# Exploring a minibinder for a Halorubrum restriction endonuclease

The target is a restriction endonuclease from Halorubrum, or possibly one domain of it.

Target sequence: MSDIRYCYFPRTHAPPDFVDEIVAGFRANEDAISTAEGDNGLKSDDVLDVVRDDLEAIGFEIEEGKANDEKIFRPVLFGENGEADLQYEVDGYHESKRYGLEVEASRAVLGNALYRDIVQAAVMVQVDTLVLVVPNVYRYNSGGRTTESRAYEKSSDVIDTVYASGRIELPFETLLIGY

Starting binder: HMSKEEREYRSEVGMRLLEFLYERLRKIKGKDEEEYRELYGIVKMLFDFIKKINPELAGKSNEELFRKLEEELAKQ

Folding the sequences together gives this model.
């Protein structure tokens, strides 16, 4: 059984077939990224680097580095002369399917990174599906003790709460992947 | 470019997200200052977006919009 888990939102919708290809890309790299048994010392960039080739093979453009010309920016609003007025950075993007990709390796346990990703996806008109990638278990030291957070379950609860609220009709669906 | 219908839809979604996030912001105030600061930045980002696409709100300060949000939440 794979350590790589996923859930698709809203829960009333079946995952599209493309979700299987994305998940397969992560599962092909399970030994390198899984948080089930070991130290979660990989940063978001490390996870992204590990899965890069498999995701690019299915059409994702993936952030290459930290320099501006290596980042992926997606426009939110345009100003004068066709110039972007507001844009956000994403870890990856699939242009033809309109999938945004965000890998959250550390602060996912607190929930704040997911709120930012949700807000960004809601304002970017070019995103129909948001792929959120979080550790299954996040381990950290707090007060001299090693603490474990069930980051995938916490993330799932946050996303489920947003979709189930009844007051919010998000313009995108969400794929949550736990590694 | 965003159509009138799309702007109205995104503004409505934005306002509902704002209400949701603002309630969470209130619950964590005084409990975790780092989490509060991070979430406040997200709320501000959403306000800035809504102000850019909603002409009725374009000239209002963040303070006015927070006050208006409090009034709407008090009705619920």
């Amino acid at each position: 059984m794979s350590d790589i888990r996923y859930c698709y939102f809203p829960r009333t919708h079946a995952p599209p077939d493309f979700v299987d290809e994305i998940v397969a890309g992560f599962r092909a790299n399970e030994d390198a990224i899984s948080t089930a048994e070991g130290d979660n010392g990989l940063k978001s960039d490390d996870v992204l680097d590990v899965v890069r080739d498999d995701l690019e093979a299915i059409g994702f453009e993936i952030e290459e580095g930290k320099a501006n010309d290596e980042k992926i920016f997606r426009p939110v609003l345009f100003g004068e002369n066709g110039e972007a007025d507001l844009q956000y950075e994403v870890d990856g993007y699939h242009e033809s399917k309109r999938y945004g990709l965000e890998v959250e390796a550390s602060r996912a346990v607190l929930g704040n990174a997911l709120y930012r990703d949700i807000v960004q996806a809601a304002v970017m008109v070019q995103v129909d599906t948001l792929v959120l990638v979080v550790p299954n278990v996040y381990r950290y030291n707090s007060g001299g003790r090693t603490t474990e957070s069930r980051a995938y379950e916490k993330s799932s609860d946050v996303i489920d709460t947003v979709y189930a609220s009844g007051r919010i009709e998000l313009p995108f669906e969400t794929l949550l992947i736990g590694y | 470019h965003m159509s009138k219908e799309e702007r109205e839809y995104r503004s409505e979604v934005g306002m509902r997200l704002l209400e949701f996030l603002y309630e969470r912001l209130r619950k964590i105030k005084g409990k975790d200052e780092e989490e509060y600061r991070e979430l406040y930045g997200i709320v501000k980002m959403l306000f800035d977006f809504i102000k850019k696409i909603n002409p009725e709100l374009a000239g209002k300060s963040n303070e006015e919009l927070f006050r208006k949000l409090e009034e709407e939440l008090a009705k619920q």

Every structure here is computed, and each verdict on binding comes from those modelled interfaces, with nothing measured.

## 1. R24V

Arg24, on the binder's first helix, hydrogen bonds to the target's Tyr115 and rests against it. Does R24V weaken predicted binding?

Yes, it does. The mutant cannot be placed reliably on the target, so its contacts are unknown. Valine is probably too short to replace arginine against the tyrosine ring. The starting design remains the parent, the best design so far.

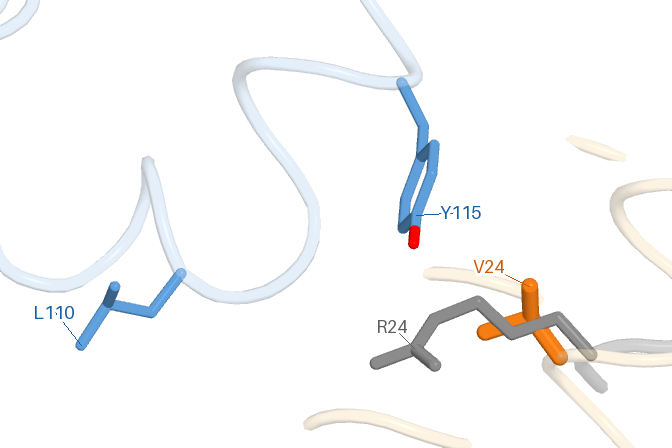
R24V near target Leu110 and Tyr115, with the old side chain gray, the new one orange and target residues blue. Here and below, any dashes link polar atoms that lie close in one sampled model; the description keeps to bonds found in a majority of the models.

## 2. E35A

Glu35, on the binder's second helix, hydrogen bonds through its backbone to target Asn112. If E35A were the only difference from the parent, would predicted binding remain the same?

Yes, roughly. Alanine keeps the bond, which needs no particular side chain. The parent stays.

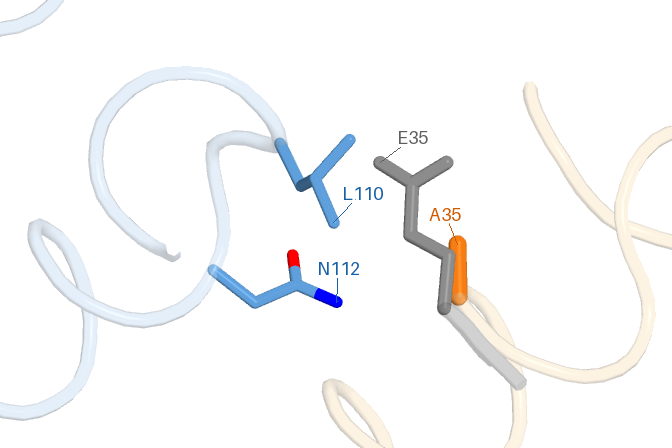
E35A with target Leu110 and Asn112.

## 3. R10M

The binder's Arg10, in the first helix, hydrogen bonds to the backbone of target Ala122 and lies against Val125 and Pro171. Suppose your budget covers only mutants predicted to improve binding. Does R10M qualify?

It doesn't; modelled binding goes down, and no dependable pose emerges. Methionine is long but cannot donate a hydrogen bond to a backbone carbonyl, which may explain the loss. Arginine stays.

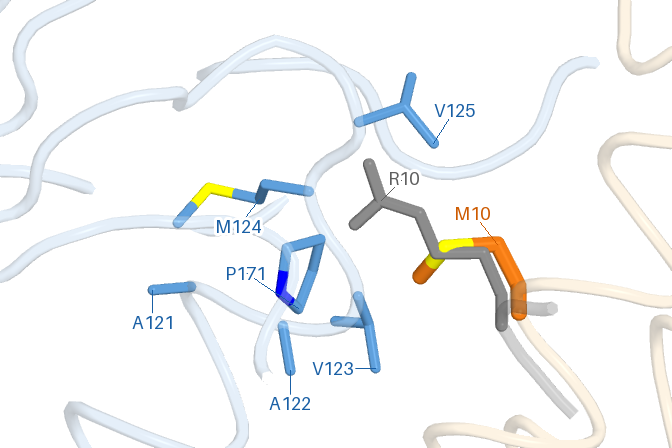
R10M with target residues Ala121 through Val125 and Pro171.

## 4. E19S

Glu19, on the binder's first helix, only grazes target Arg167. Does E19S weaken predicted binding?

No, it looks unaffected. Serine hydrogen bonds to Arg167. Elsewhere, binder Phe49 reaches target Leu86, while binder Tyr9 loses its bond to the backbone of target Glu169. These shifts may offset each other, and the parent is retained.

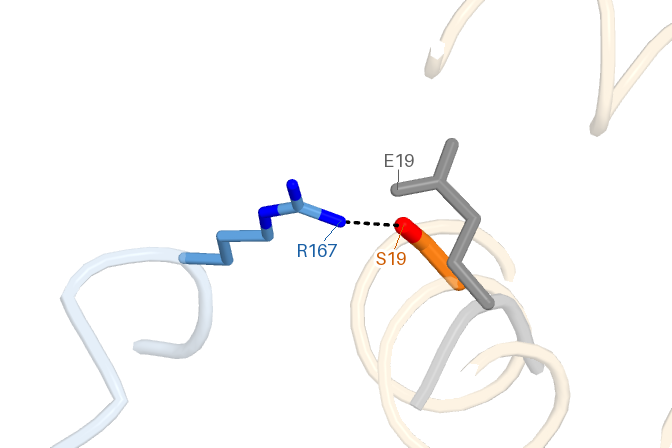
E19S beside target Arg167.

## 5. L21S

The binder's Leu21 sits in the first helix, against target Tyr115. With L21S as the only change, would predicted binding hold steady?

No, it would decrease. Serine still touches Tyr115 and even hydrogen bonds to it, as does the backbone of binder Leu17. But binder Arg24 leaves that tyrosine for target Asn112. The new polar contacts apparently cannot replace the bulkier cover over the ring, so leucine stays.

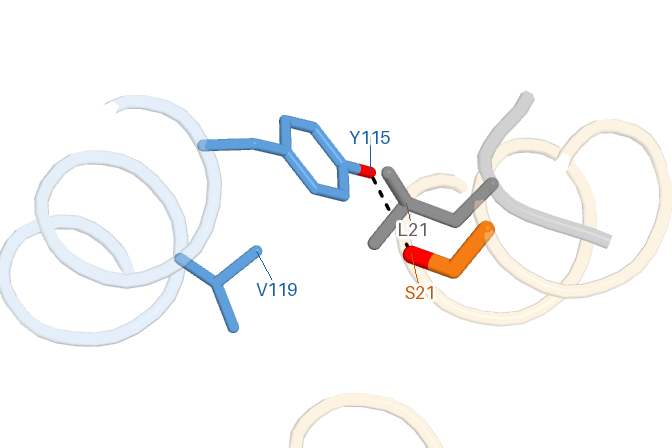
L21S with target Tyr115 and Val119.

## 6. F20H

Phe20, on the binder's first helix, nestles among target Tyr115, Thr161, Val162 and Ile168. Does F20H earn a place in a budget reserved for predicted gains?

It doesn't; modelled binding is flat. Histidine keeps these neighbors except Tyr115. Binder Arg24 and Glu35 lose their hydrogen bonds, while Phe49 gains target Leu86. A smaller, more polar ring seems to fill the site adequately, but the parent stands.

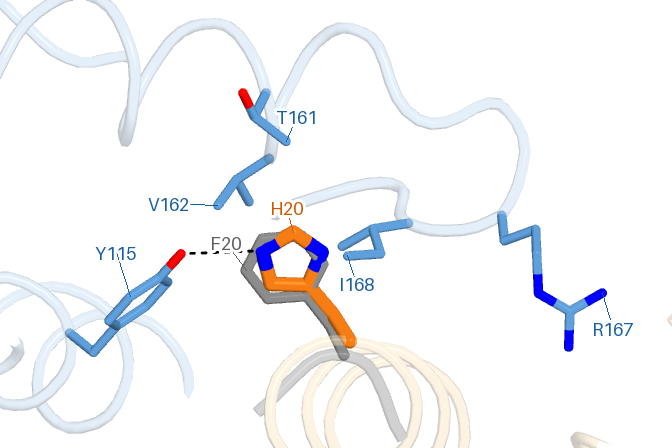
F20H among target Tyr115, Thr161, Val162, Arg167 and Ile168.

## 7. E35G

Return to binder Glu35 and its backbone bond to target Asn112. Does E35G, which removes the side chain entirely, weaken predicted binding?

No, it looks unchanged, and the parent stays. The backbone bond survives, as it did with alanine. Binder Arg24 again loses its hydrogen bond to target Tyr115 without evident cost, suggesting that its packing matters more.

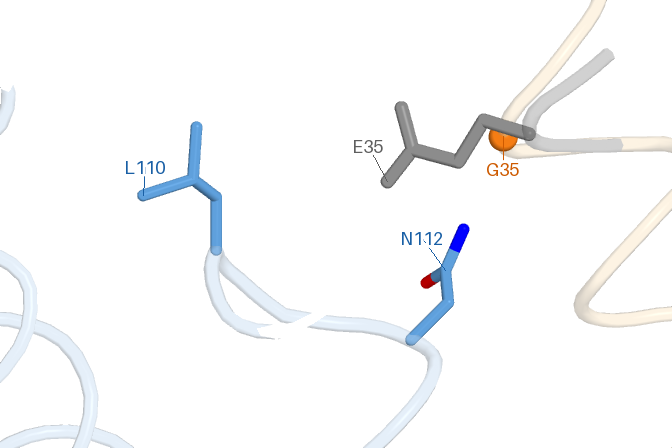
E35G with target Leu110 and Asn112.

## 8. V43I+I50V

Val43 and Ile50 lie in the binder's second helix, and neither touches the target consistently. If V43I+I50V were the only difference, would predicted binding remain the same?

No, it would increase, and this mutant becomes the parent. Neither new residue makes steady target contact, so the contacts do not explain the gain. The binder's internal packing may change, but neither mutation can be credited alone.

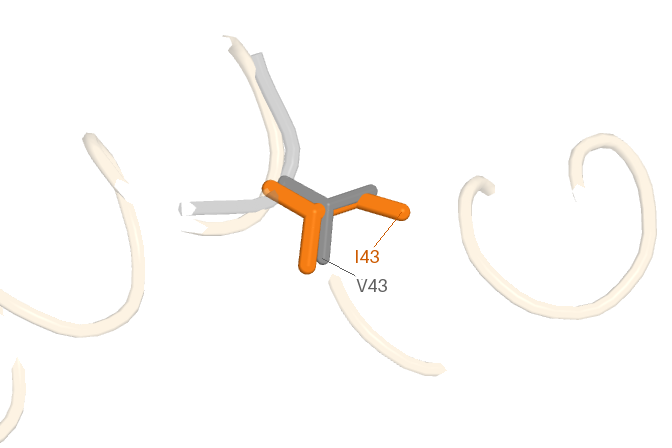
V43I, with no target residue near enough to draw.

## 9. N62D

Asn62, in the binder's third helix, has no lasting contact with the target. Does N62D qualify as a predicted improvement?

It doesn't; modelled binding is about level. Aspartate adds a negative charge but likewise finds no steady partner on the target. The parent keeps asparagine.

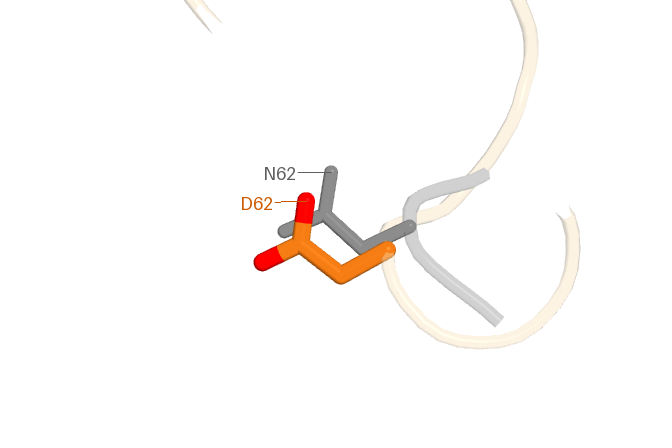
N62D, with no target residue close enough to show.

## 10. L39I+F49M

On the binder's second helix, Leu39 leans on target Asn112, and Phe49 on Val76 and Val123. Does L39I+F49M weaken predicted binding?

Yes, and the pair is dropped. Isoleucine only brushes Asn112. Methionine keeps Val123 but trades Val76 for Tyr88, Val119 and Gln120. Binder Met45 shifts from Tyr88 and Gln120 toward Arg116, and binder Lys52 leaves target Leu77. Despite fresh contacts from binder His1 and Glu34, the fit seems poorer, perhaps because the methionines compete for space. Either mutation could be responsible.

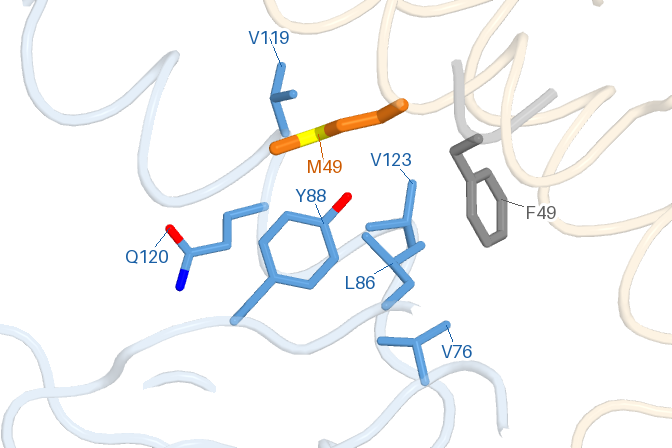
F49M with target Val76, Leu86, Tyr88, Val119, Gln120 and Val123.

## 11. M45A

The binder's Met45 reaches from the second helix to target Tyr88, Val119 and Gln120. Would predicted binding stay the same with M45A alone?

No, it would fall. Alanine makes no steady target contact, probably leaving empty the space that methionine fills. The parent is kept.

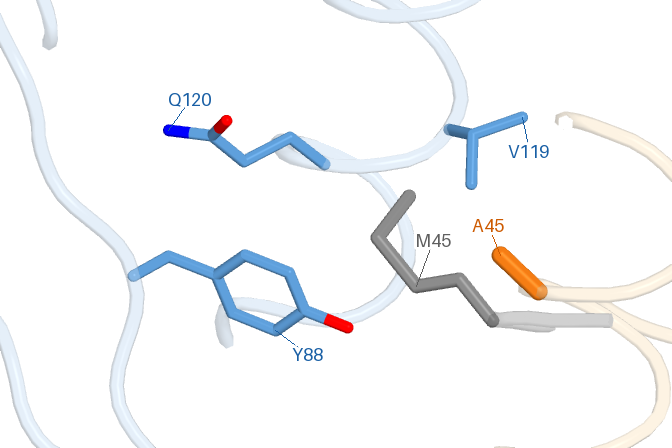
M45A facing target Tyr88, Val119 and Gln120.

## 12. M45E+F49N

Together, binder Met45 and Phe49 cover target Val76, Tyr88, Val119, Gln120 and Val123. Is M45E+F49N worth funding if only predicted gains count?

No; modelled binding goes down, and the parent stays. Glutamate forms a salt bridge with target Arg116, while asparagine merely skims Leu86 and Gln120. Amid other shifts, binder Ile42 loses target Val119, and binder Lys52 loses Leu77 and its salt bridge with Asp85. This largely hydrophobic patch seems ill suited to polar replacements, though their separate effects are unknown.

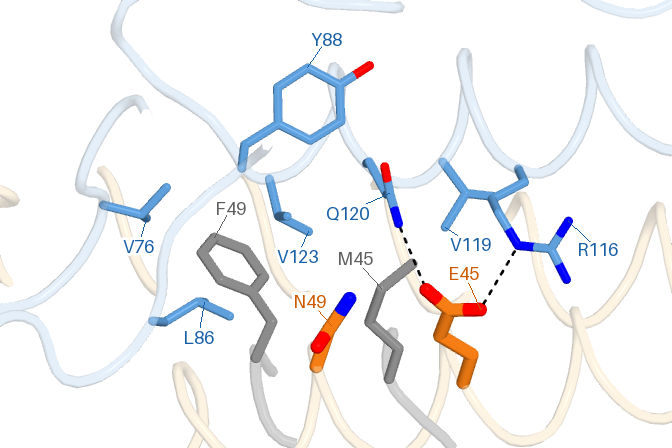
M45E+F49N with target Val76, Leu86, Tyr88, Arg116, Val119, Gln120 and Val123.

## 13. L18G

Leu18, in the binder's first helix, makes no regular target contact. Does L18G weaken predicted binding?

No, it strengthens it, and the mutation joins V43I+I50V in the new parent. Glycine has no steady target contact either, although binder Lys52 now touches target Leu86. Glycine usually destabilizes helices, so this is surprising. Removing bulk may let the helices settle differently, but the contacts offer little explanation.

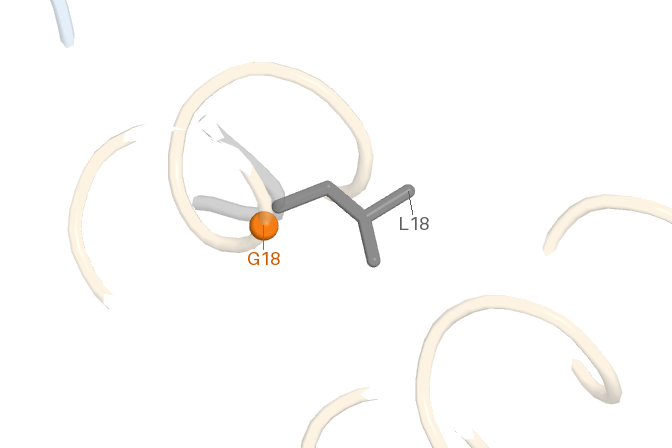
L18G, with no target residue within drawing range.

## 14. K60M

Lys60 lies in a binder loop, without a steady partner on the target. If K60M were the only difference, would predicted binding remain the same?

Yes, approximately. Methionine finds no partner either, and binder Lys52 loses target Leu86, so that contact alone seems to matter little. The parent is unchanged.

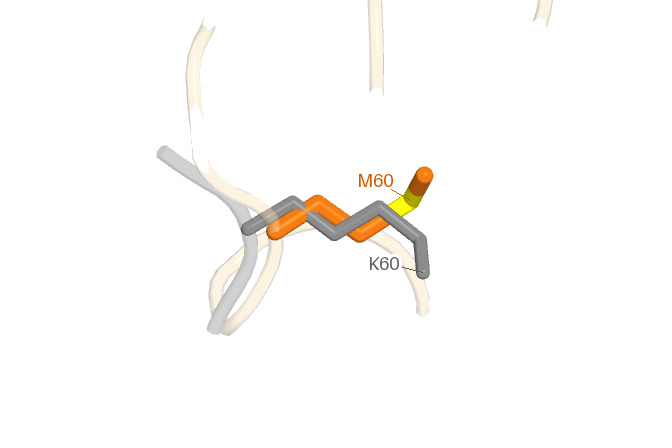
K60M, with no target residue near enough to appear.

## 15. E38R

Glu38, on the binder's second helix, touches target Asn112 and hydrogen bonds to it. Does E38R make the cut as a predicted improvement?

It doesn't; modelled binding drops sharply, and glutamate stays. Arginine touches Asn112 without the hydrogen bond, and its positive charge may repel nearby target Arg116. Distant contacts rearrange too. A few appear, but binder Tyr9 loses its bond to target Glu169, Leu17 leaves target Leu170, and Arg24 leaves target Tyr115.

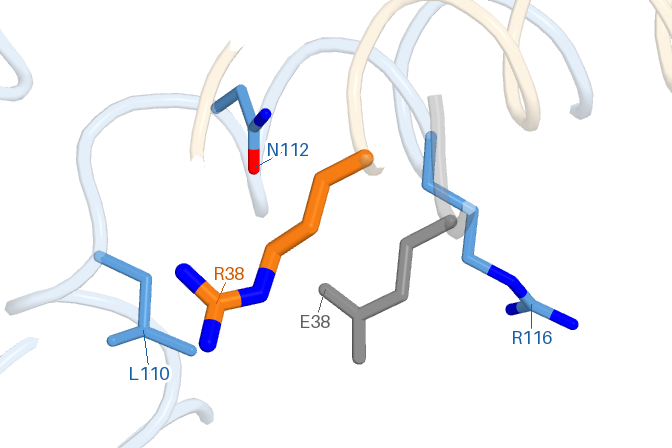
E38R with target Leu110, Asn112 and Arg116.

## 16. N62D

The binder's third-helix Asn62 still has no steady target contact, but the parent now carries L18G. Does N62D weaken predicted binding in this background?

No, it strengthens it, and the mutant becomes the parent. Asp62 makes no lasting target contact, yet binder Arg10 gains a hydrogen bond to the backbone of target Val125. The same mutation was neutral earlier, so the benefit may depend on Gly18 or reflect variation between predictions.

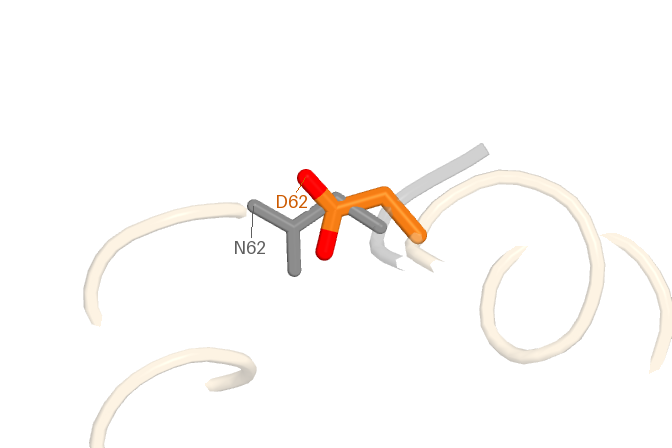
N62D in the L18G background, with no target residue close enough to draw.

## 17. R10E

Binder Arg10 now hydrogen bonds to the backbones of target Ala122 and Val125, while lying against Val125 and Pro171. Would R10E leave predicted binding as it is?

No, it would decrease steeply, so the parent stays. Glutamate hardly reaches Ala122 and Pro171, and binder Tyr9 loses Pro171, although Phe49 regains target Val76. Like methionine, glutamate cannot donate the bonds that arginine offers, and its charge probably suits backbone carbonyls even less.

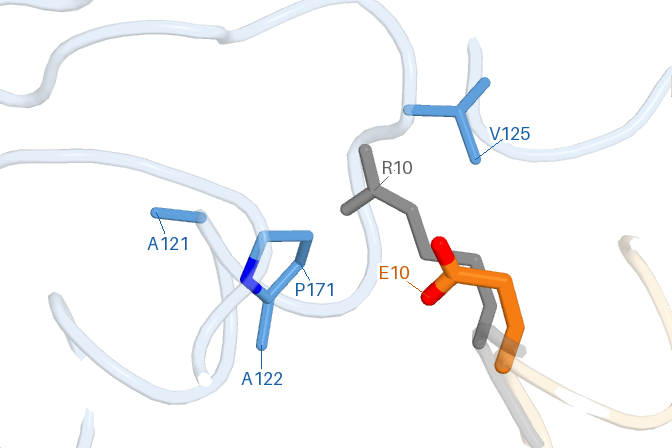
R10E with target Ala121, Ala122, Val125 and Pro171.

## 18. I42T

Ile42, on the binder's second helix, presses against target Tyr115, Arg116 and Val119. Does I42T fit a budget limited to predicted gains?

It doesn't; modelled binding declines, and isoleucine stays. Threonine keeps Arg116 and Val119 but loses Tyr115. It is branched like isoleucine, yet probably too small and polar to cover this surface.

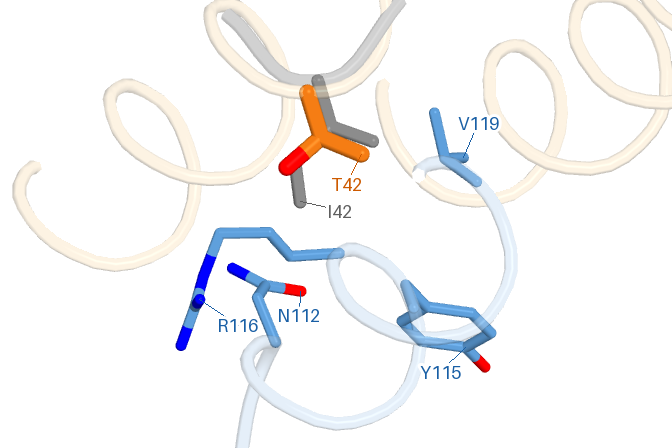
I42T with target Asn112, Tyr115, Arg116 and Val119.

## What this target wants from a binder

The best design carries L18G+V43I+I50V+N62D. It has a confidently modelled interface and is predicted to bind far better than the starting design.

Final binder: HMSKEEREYRSEVGMRLGEFLYERLRKIKGKDEEEYRELYGIIKMLFDFVKKINPELAGKSDEELFRKLEEELAKQ

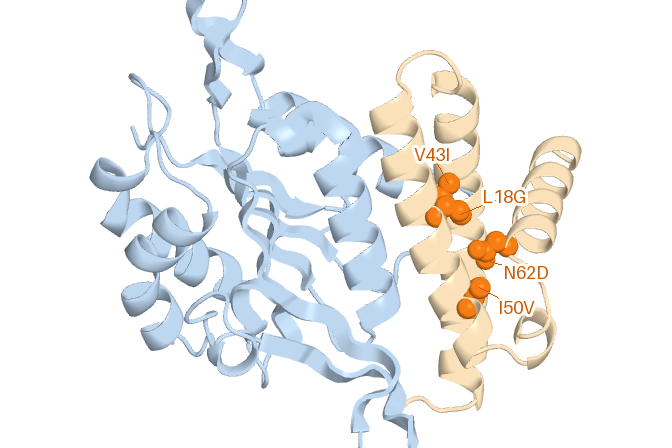
The final complex, with the target pale blue, the binder pale orange and side chains that differ from the start as orange spheres.

On the binder's first helix, the predictions favor arginine at position 10, donating hydrogen bonds to the target backbone at Ala122 and Val125. They also favor Leu21 and the long Arg24 against target Tyr115. Binder Leu17 and Phe20 cover the patch around target Ile168, with histidine tolerated at position 20.

On the second helix, they favor sizable hydrophobic side chains at positions 42 and 45, around target Val119. Phe49 against target Val123 also looks worth keeping, though it is only ever changed in pairs. Glutamate is much preferred to arginine at position 38, near target Asn112 and Arg116, even though it makes no steady contact in the final model. Positions 19, 35 and 60 accept the replacements tried.

The predictions argue against reversing the charge at binder positions 10 or 38, shrinking the residues that cover target Tyr115 and Val119, or trading hydrophobic packing for a new polar bond. All the retained mutations lie at positions without steady target contact, so such sites deserve exploring once the interface residues are in place, even though the reasons for these gains remain uncertain.